The binder covered a surface of an archaeal ribonuclease HI family protein that ran from a largely hydrophobic patch between helices, across a short stretch of strand, to the acidic end of the C-terminal helix and the tail beyond it.

Target sequence: MNTDDIYVYTDGASRGNPGDSASAYCIVRNDTILYEEASYIGVSTNNVAEYTAVILGLEKAKDFTRGPVVVVSDSQLVIFQLRGTWKVKTPHLRPLHEKVRSQATHFSSVTFTHVRRTDPLITHVDALANKKLDDEAEF

Starting binder, an 80-residue minibinder: SLDEIEGFYFLRLVRDQNRVRERVKRQFEEALARRGITDPGEVARLRAKYKAKLARKKDRLKASNQREMEAAIRAYEAAQ

Backbone model:
Amino acid sequence: MNTDDIYVYTDGASRGNPGDSASAYCIVRNDTILYEEASYIGVSTNNVAEYTAVILGLEKAKDFTRGPVVVVSDSQLVIFQLRGTWKVKTPHLRPLHEKVRSQATHFSSVTFTHVRRTDPLITHVDALANKKLDDEAEF
Amino acid sequence: SLDEIEGFYFLRLVRDQNRVRERVKRQFEEALARRGITDPGEVARLRAKYKAKLARKKDRLKASNQREMEAAIRAYEAAQ
């Protein structure tokens, strides 16, 4: 595996379905986090938050590379839909799916990789998303 | 496509609302510091004032974003 590749670890969190939702990502190269961000996305669903995390992460990844990118998520639905293995039947997810496909054309390749939720960087971005939701509730 | 238009405006709203939220939070923190407010009750009252300001700004952004998206959809459909 080429450690110079940019990895985008993503996670979405929702406090209800629908409920307050946040998306987080971190940009990683050579096992080093180059950038991380969490965003409140409004009252939404977990799947919308998961897709939005990919969108925001890929947008930021443009600052780091035009080469290969690996997107990492613990969401089977999002990863398999982006791989083309599963159909996107839910109408409100289609615009988000299309946005990711459009963003992918900026890079020489984009690989969508599913990992278990116990992955250390997935756990890290999950914490970022939940901290954003905690901050939104306290402010 | 319609999906591209909807995706663009969704992402823009997310970005704009986050930018405004961070700005309003910073303004709140600066106001606390500038006025020397440390009493928990006064802090809570000031926070409520800034949260109301943020809510109004978020509503305006959402409304404007929706109108612009609808206009873009109409233009796209007219060109088909």
């Amino acid at each position: 595996m080429n450690t110079d590749d940019i990895y985008v670890y993503t996670d979405g969190a929702s406090r209800g379905n629908p409920g307050d939702s946040a998306s987080a990502y971190c940009i990683v190269r050579n096992d080093t986090i180059l950038y991380e961000e969490a965003s409140y996305i409004g009252v939404s669903t977990n799947n919308v938050a998961e897709y939005t995390a990919v969108i925001l992460g890929l947008e930021k990844a443009k600052d780091f590379t035009r080469g290969p990118v690996v997107v990492v998520s613990d969401s089977q639905l999002v990863i398999f839909q982006l791989r083309g293995t599963w159909k996107v039947k839910t109408p409100h997810l289609r615009p988000l799916h299309e946005k990711v496909r459009s963003q992918a054309t900026h890079f020489s390749s984009v690989t969508f990789t599913h990992v278990r939720r116990t992955d250390p960087l997935i756990t890290h971005v999950d914490a970022l998303a939940n901290k954003k939701l905690d901050d939104e509730a306290e402010f | 496509s319609l999906d591209e238009i909807e995706g663009f405006y969704f992402l823009r709203l997310v970005r704009d609302q986050n930018r405004v939220r961070e700005r309003v939070k910073r303004q709140f923190e600066e106001a606390l510091a500038r006025r020397g407010i440390t009493d928990p009750g006064e802090v809570a009252r000031l926070r409520a004032k800034y949260k109301a300001k943020l809510a109004r700004k978020k509503d305006r952004l959402k409304a404007s974003n929706q109108r612009e998206m609808e206009a873009a959809i109409r233009a796209y459909e007219a060109a088909q």

The binder's first helix made most of the contacts, while its second helix met the target near the C-terminus. Structures and outcomes alike came from computational assessment of the interface, not from experiments. Each variant was built on the running best, initially the starting design, and compared with it.

## Variant 1: E22M

E22M, in the binder's first helix, ranked worse and was dropped. Glu22 had formed a salt bridge with target Lys132, which neutral methionine could not supply. That loss may have mattered in this particular background, but the variant could not be placed reliably on the target, so the cause stayed uncertain.

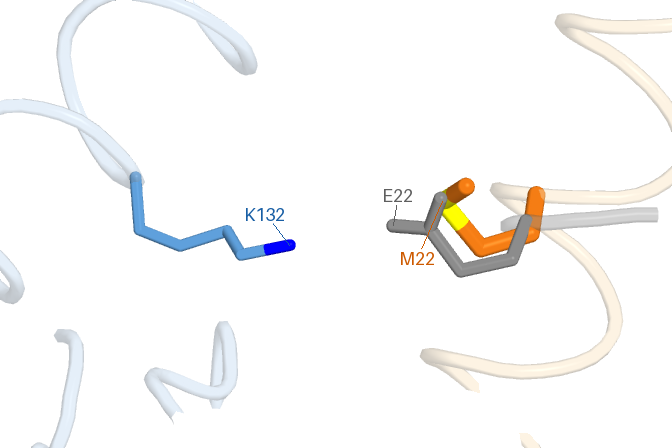
E22M beside target Lys132, with the old side chain in gray, the new one in orange and the target in blue. These views use one predicted model apiece and draw its polar contacts as dashes; the text goes by what most predictions agree on, which may be fewer bonds.

## Variant 2: E4K, L11Q, R15M and R21S

Together, the first-helix replacements E4K, L11Q, R15M and R21S underperformed in silico and were discarded. Binder Glu4 had sat near the like-charged target Glu98, so lysine looked reasonable there. However, Leu11 had rested against target Ile55 and Leu56, while Arg15 and Arg21 had formed salt bridges with target Glu59 and Glu136, respectively. Giving up hydrophobic contact and charge pairing may have outweighed any benefit, but no dependable complex emerged and no single replacement could be blamed.

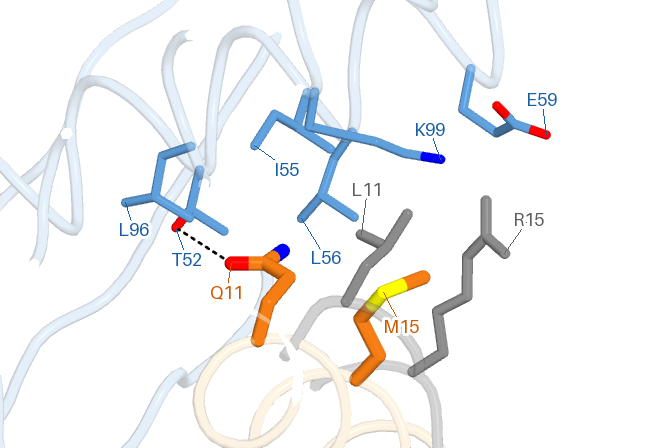
L11Q and R15M with target Thr52, Ile55, Leu56, Glu59, Leu96 and Lys99.

## Variant 3: D3N

D3N was predicted to be helpful and entered the running best. At the start of the binder's first helix, Asp3 had lain against target Arg94, Pro95 and Glu98. Asn3 kept those contacts and added a hydrogen bond to Glu98, as did binder Ser1, although binder Val24 eased away from target Phe139. A neutral amide probably suited the neighbouring glutamate because it could donate a hydrogen bond and brought no repelling charge.

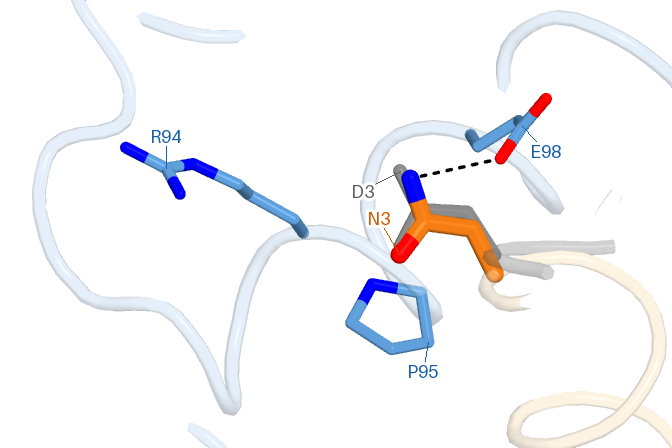
D3N beside target Arg94, Pro95 and Glu98.

## Variant 4: R21K

With R21K, the design was far less likely to bind, by the model, and arginine stayed. In the running best, Arg21 of the first helix lay against target Glu136 and Phe139 and formed a salt bridge with the glutamate. Lysine preserved the charge, yet gave no trustworthy binding arrangement. This suggested that arginine's flat guanidinium group offered a shape or reach that lysine's small terminal amine lacked.

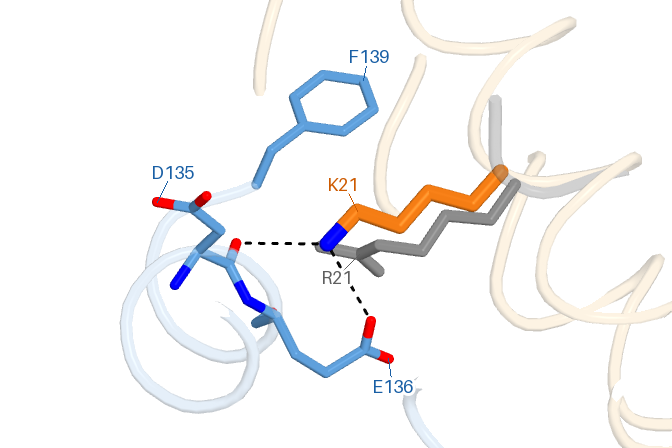
R21K with target Asp135, Glu136 and Phe139.

## Variant 5: N18W

N18W ranked far worse and was not kept. From the middle of the binder's first helix, Asn18 had contacted target Ser39 and hydrogen-bonded to the backbone of target Tyr40. Backbone groups in a strand have little freedom to move toward a new partner, and bulky tryptophan probably could not reproduce the amide's geometry. The variant's placement was too uncertain to confirm this.

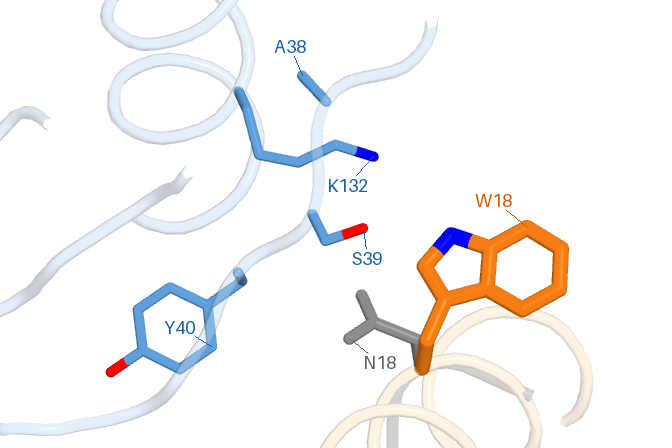
N18W near target Ala38, Ser39, Tyr40 and Lys132.

## Variant 6: R21H

R21H was predicted to be harmless but offered no advantage, leaving the running best unchanged. Binder His21 exchanged the salt bridge to target Glu136 for a hydrogen bond and still lay against Glu136 and Phe139, while binder Val24 regained its contact with Phe139. Since histidine is usually neutral, a flat, hydrogen-bonding group seemed more important here than positive charge.

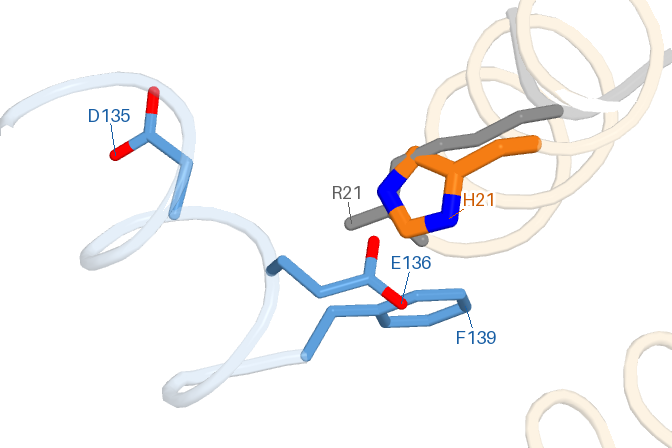
R21H with target Asp135, Glu136 and Phe139.

## Variant 7: V24N

V24N ranked about the same, so valine was retained. In the running best, this first-helix residue only grazed target Phe139, and asparagine did likewise. With so little surface engaged, exchanging a hydrophobic side chain for a polar one apparently cost little.

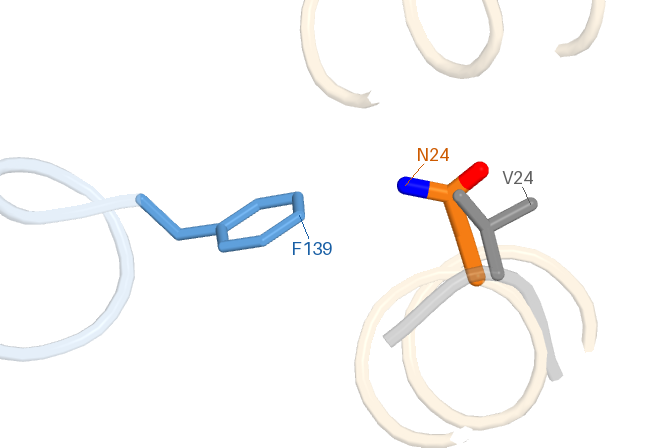
V24N near target Phe139.

## Variant 8: N18V

The replacement N18V underperformed by a wide margin in silico and was rejected. Valine had no side-chain group able to reproduce the hydrogen bond from binder Asn18 to the backbone of target Tyr40, and the complex could not be modelled with confidence. A small hydrophobic residue had now fared as poorly as a large one, pointing to a need for asparagine's polar geometry beyond any limit on size.

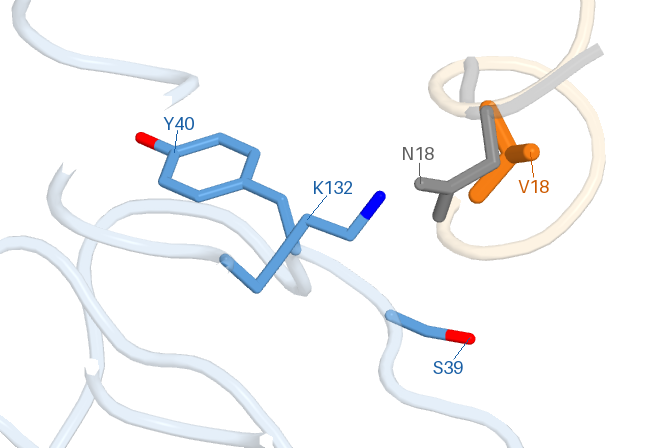
N18V near target Ser39, Tyr40 and Lys132.

## Variant 9: R21Y

R21Y outperformed the running best in silico and was carried forward. Binder Tyr21 gave up the salt bridge but stayed against target Glu136 and Phe139, and it hydrogen-bonded to the backbone of target Asp135. Elsewhere, binder Asn18 gained a hydrogen bond to target Lys132 and binder Val24 settled against Phe139, while binder Ser1 lost its bond to target Glu98. Tyrosine fitted the pattern suggested by arginine and histidine: a flat face for packing, with a polar edge.

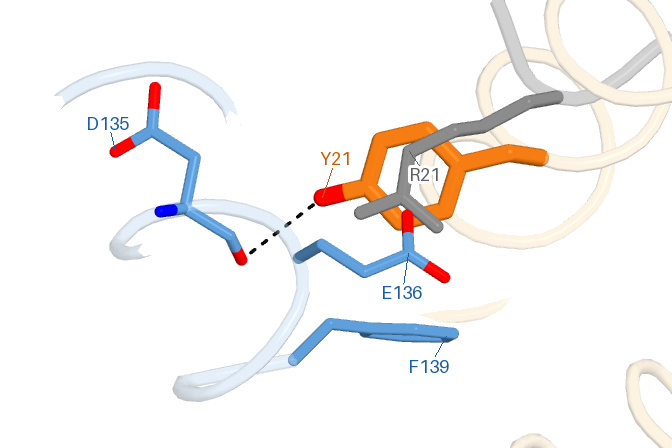
R21Y with target Asp135, Glu136 and Phe139.

## Variant 10: F28Y

F28Y made no appreciable difference to the ranking and was not adopted. Either ring, late in the binder's first helix, rested against target Phe139. The added hydroxyl found no hydrogen-bonding partner on the target, which probably explained the neutral result.

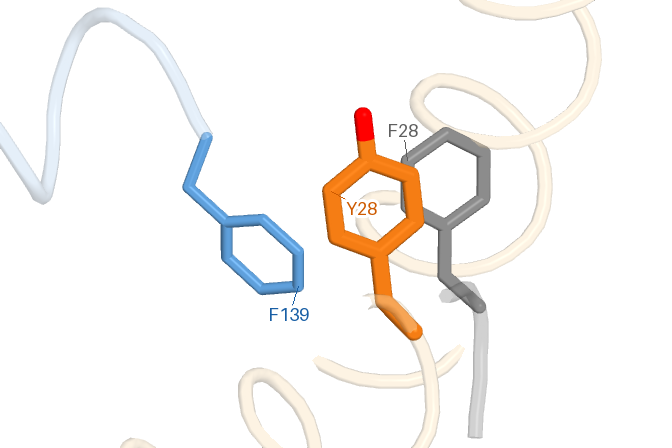
F28Y beside target Phe139.

## Variant 11: K58R

K58R made the design far more likely to bind, by the model, and became part of the running best. On the binder's second helix, Arg58 kept the salt bridge that lysine had made with target Glu136 and also lay against target Tyr40. Its broad guanidinium group plausibly served the carboxylate and the aromatic residue at once.

Nearby contacts shifted too. Binder Asn18 now packed against Tyr40, and binder Lys51 moved its hydrogen bond from the backbone of target Phe139 to that of Ala137. Target Lys132 lost its hydrogen bond with binder Asn18 and its salt bridge with binder Glu22, so neither appeared essential in this arrangement.

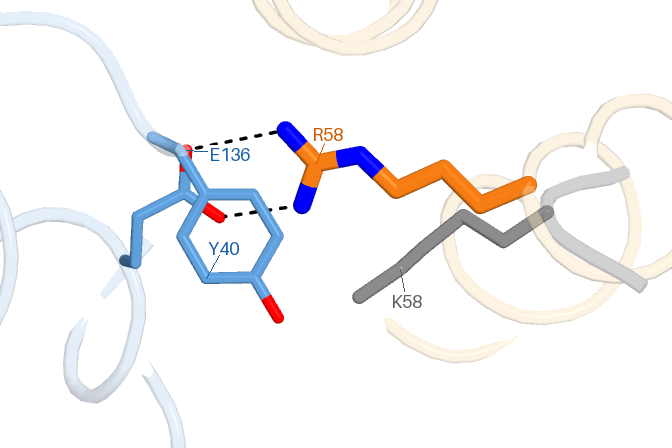
K58R with target Tyr40 and Glu136.

## Variant 12: F10S, E22W, K25M and R47F

The combination of F10S, E22W, K25M and R47F was predicted to be very harmful and was set aside. Binder Phe10, on the first helix, had nestled among target Val48, Thr52 and Leu96, a largely nonpolar patch that small, polar serine could hardly fill. Binder Lys25 and the second helix's Arg47 had contacted target Phe139, whereas Glu22 had only brushed target Lys132. Losing the Phe10 ring was a plausible cause, but the replacements were not tested separately and the variant had no reliable placement.

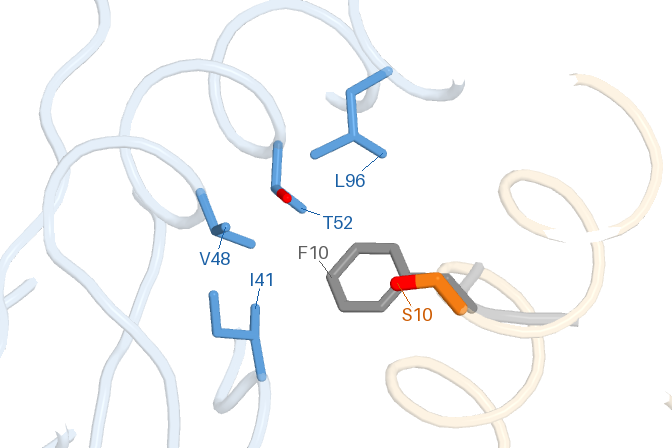
F10S, with the variant laid onto the earlier design's pose, among target Ile41, Val48, Thr52 and Leu96.

## Variant 13: D59A

D59A left the design about as likely to bind, by the model, and was not retained. Although next to Arg58 in the binder's second helix, neither Asp59 nor Ala59 made lasting contact with the target. Successive helical residues point about 100 degrees apart, so sequence neighbours can have very different roles.

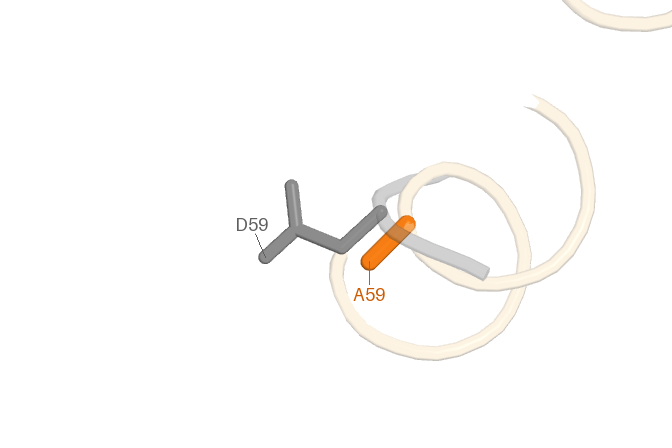
D59A, with no target residue close enough to be drawn.

## Variant 14: K62R

K62R ranked level with the running best, which stayed in place. Neither side chain at this second-helix position engaged the target consistently. The same exchange had been favored at binder position 58, but here arginine apparently had no partner to exploit.

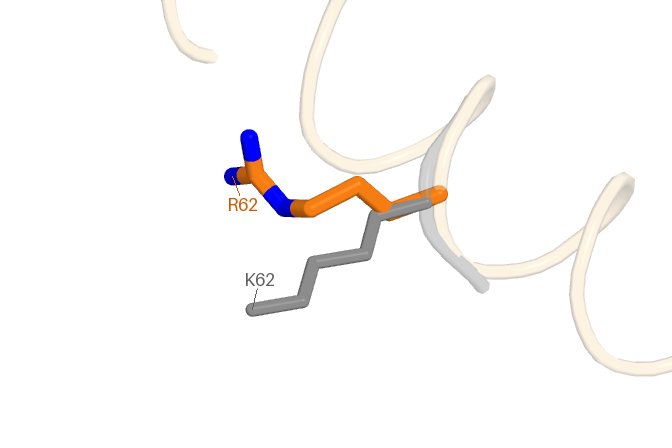
K62R, with no target residue near enough to be shown.

## Variant 15: V14I

V14I was predicted to be harmful, and valine stayed. Both side chains reached from the binder's first helix to target Ile41, so the contacts did not explain the difference. One possibility was that a snug site had no room for the extra carbon.

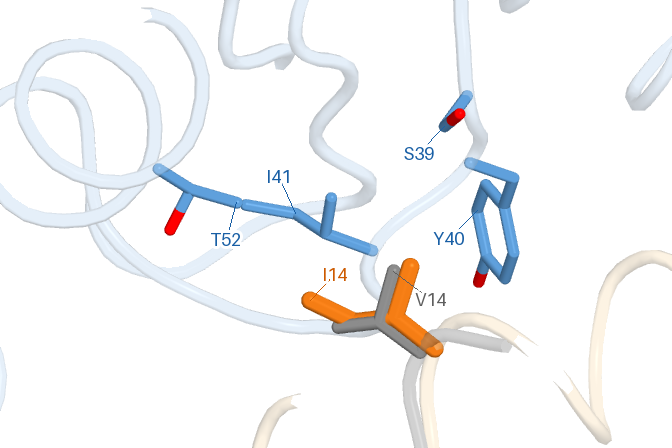
V14I with target Ser39, Tyr40, Ile41 and Thr52.

## Variant 16: E4Q, G7A, Q17L and F28L

The variant carrying E4Q, G7A, Q17L and F28L ranked better, and all four first-helix replacements joined the running best. Binder Ala7 rested on target Pro95, which glycine had scarcely reached. Leu17 packed against target Tyr40, where glutamine had only skimmed the strand. Gln4 lightly touched target Glu98, whereas Glu4 had by then lacked a stable contact, and Leu28 kept little of phenylalanine's contact with target Phe139.

Elsewhere, binder Phe10 gained contact with target Ile41, and binder Tyr50 lost contact with Phe139. Added nonpolar packing at positions 7 and 17 may have helped, as may alanine's greater preference for helices, but no replacement could be credited alone.

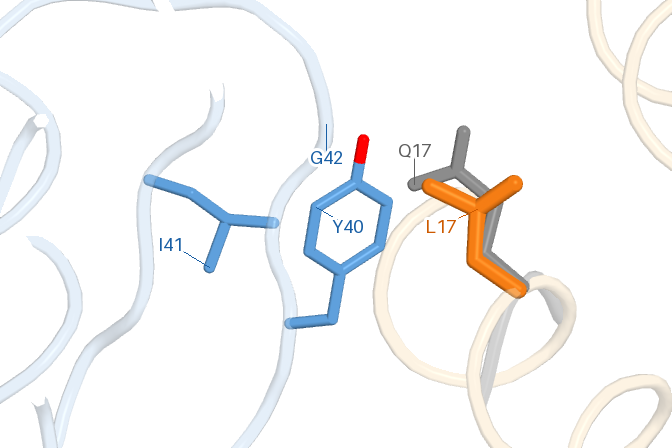
Q17L beside target Tyr40, Ile41 and Gly42.

## Variant 17: E22R

E22R performed about the same in silico and was not carried forward. Binder Glu22 had only a glancing contact with target Lys132 by this stage, and Arg22 found no consistent partner. Binder Lys25 gained a hydrogen bond to the backbone of target Phe139 and binder Leu28 packed against that residue, without improving the ranking. Reversing the charge was probably tolerated because the original salt bridge had already gone.

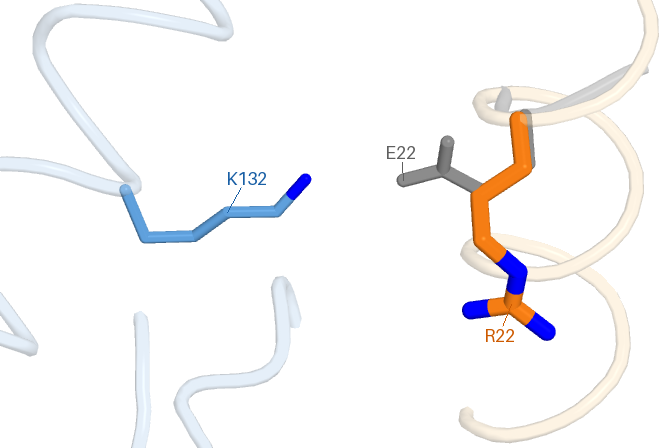
E22R near target Lys132.

## The resulting design

The overall best was variant 16, which ranked far better than the start and had a confidently predicted interface. It carried D3N, E4Q, G7A, Q17L, R21Y, F28L and K58R.

Final sequence: SLNQIEAFYFLRLVRDLNRVYERVKRQLEEALARRGITDPGEVARLRAKYKAKLARKRDRLKASNQREMEAAIRAYEAAQ

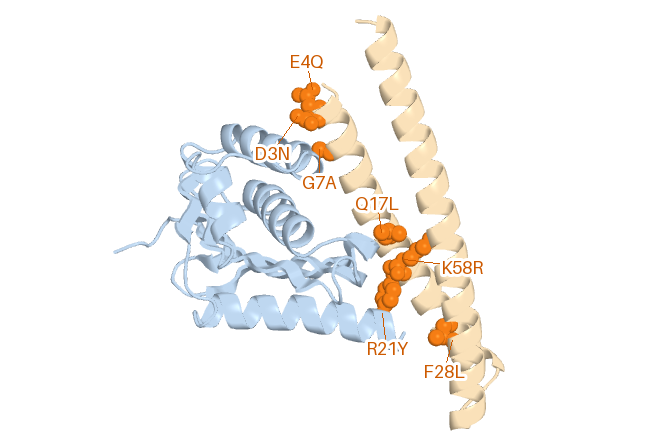
The whole final complex, with the target in pale blue, the binder in pale orange and side chains that differ from the start as orange spheres.

Over the target's helical patch, the predictions favored nonpolar binder residues: Ala7 on Pro95, Phe10 among Ile41, Val48, Thr52 and Leu96, and Leu11 against Ile55 and Lys99, though these positions were only changed in groups. Beside target Glu98, they preferred a neutral hydrogen-bond donor to an acid at binder position 3. Along the strand, they favored compact Val14 against target Ile41 and the amide of Asn18 bonded to the backbone of target Tyr40, with Leu17 packed alongside.

At the target's C-terminal end, the predictions favored a flat, hydrogen-bonding side chain at binder position 21, tyrosine being the best tried, and arginine at 58 to span target Tyr40 and Glu136. Binder Val24, Lys25, Arg47, Lys51 and Leu54 helped surround target Phe139, while the single replacements at binder positions 24, 28, 59 and 62 changed little. The choices to avoid, by the model, were hydrophobic replacements for Asn18, lysine at 21, extra bulk at 14, methionine at 22 while that position held a salt bridge and, less certainly, polar residues at 10 and 11.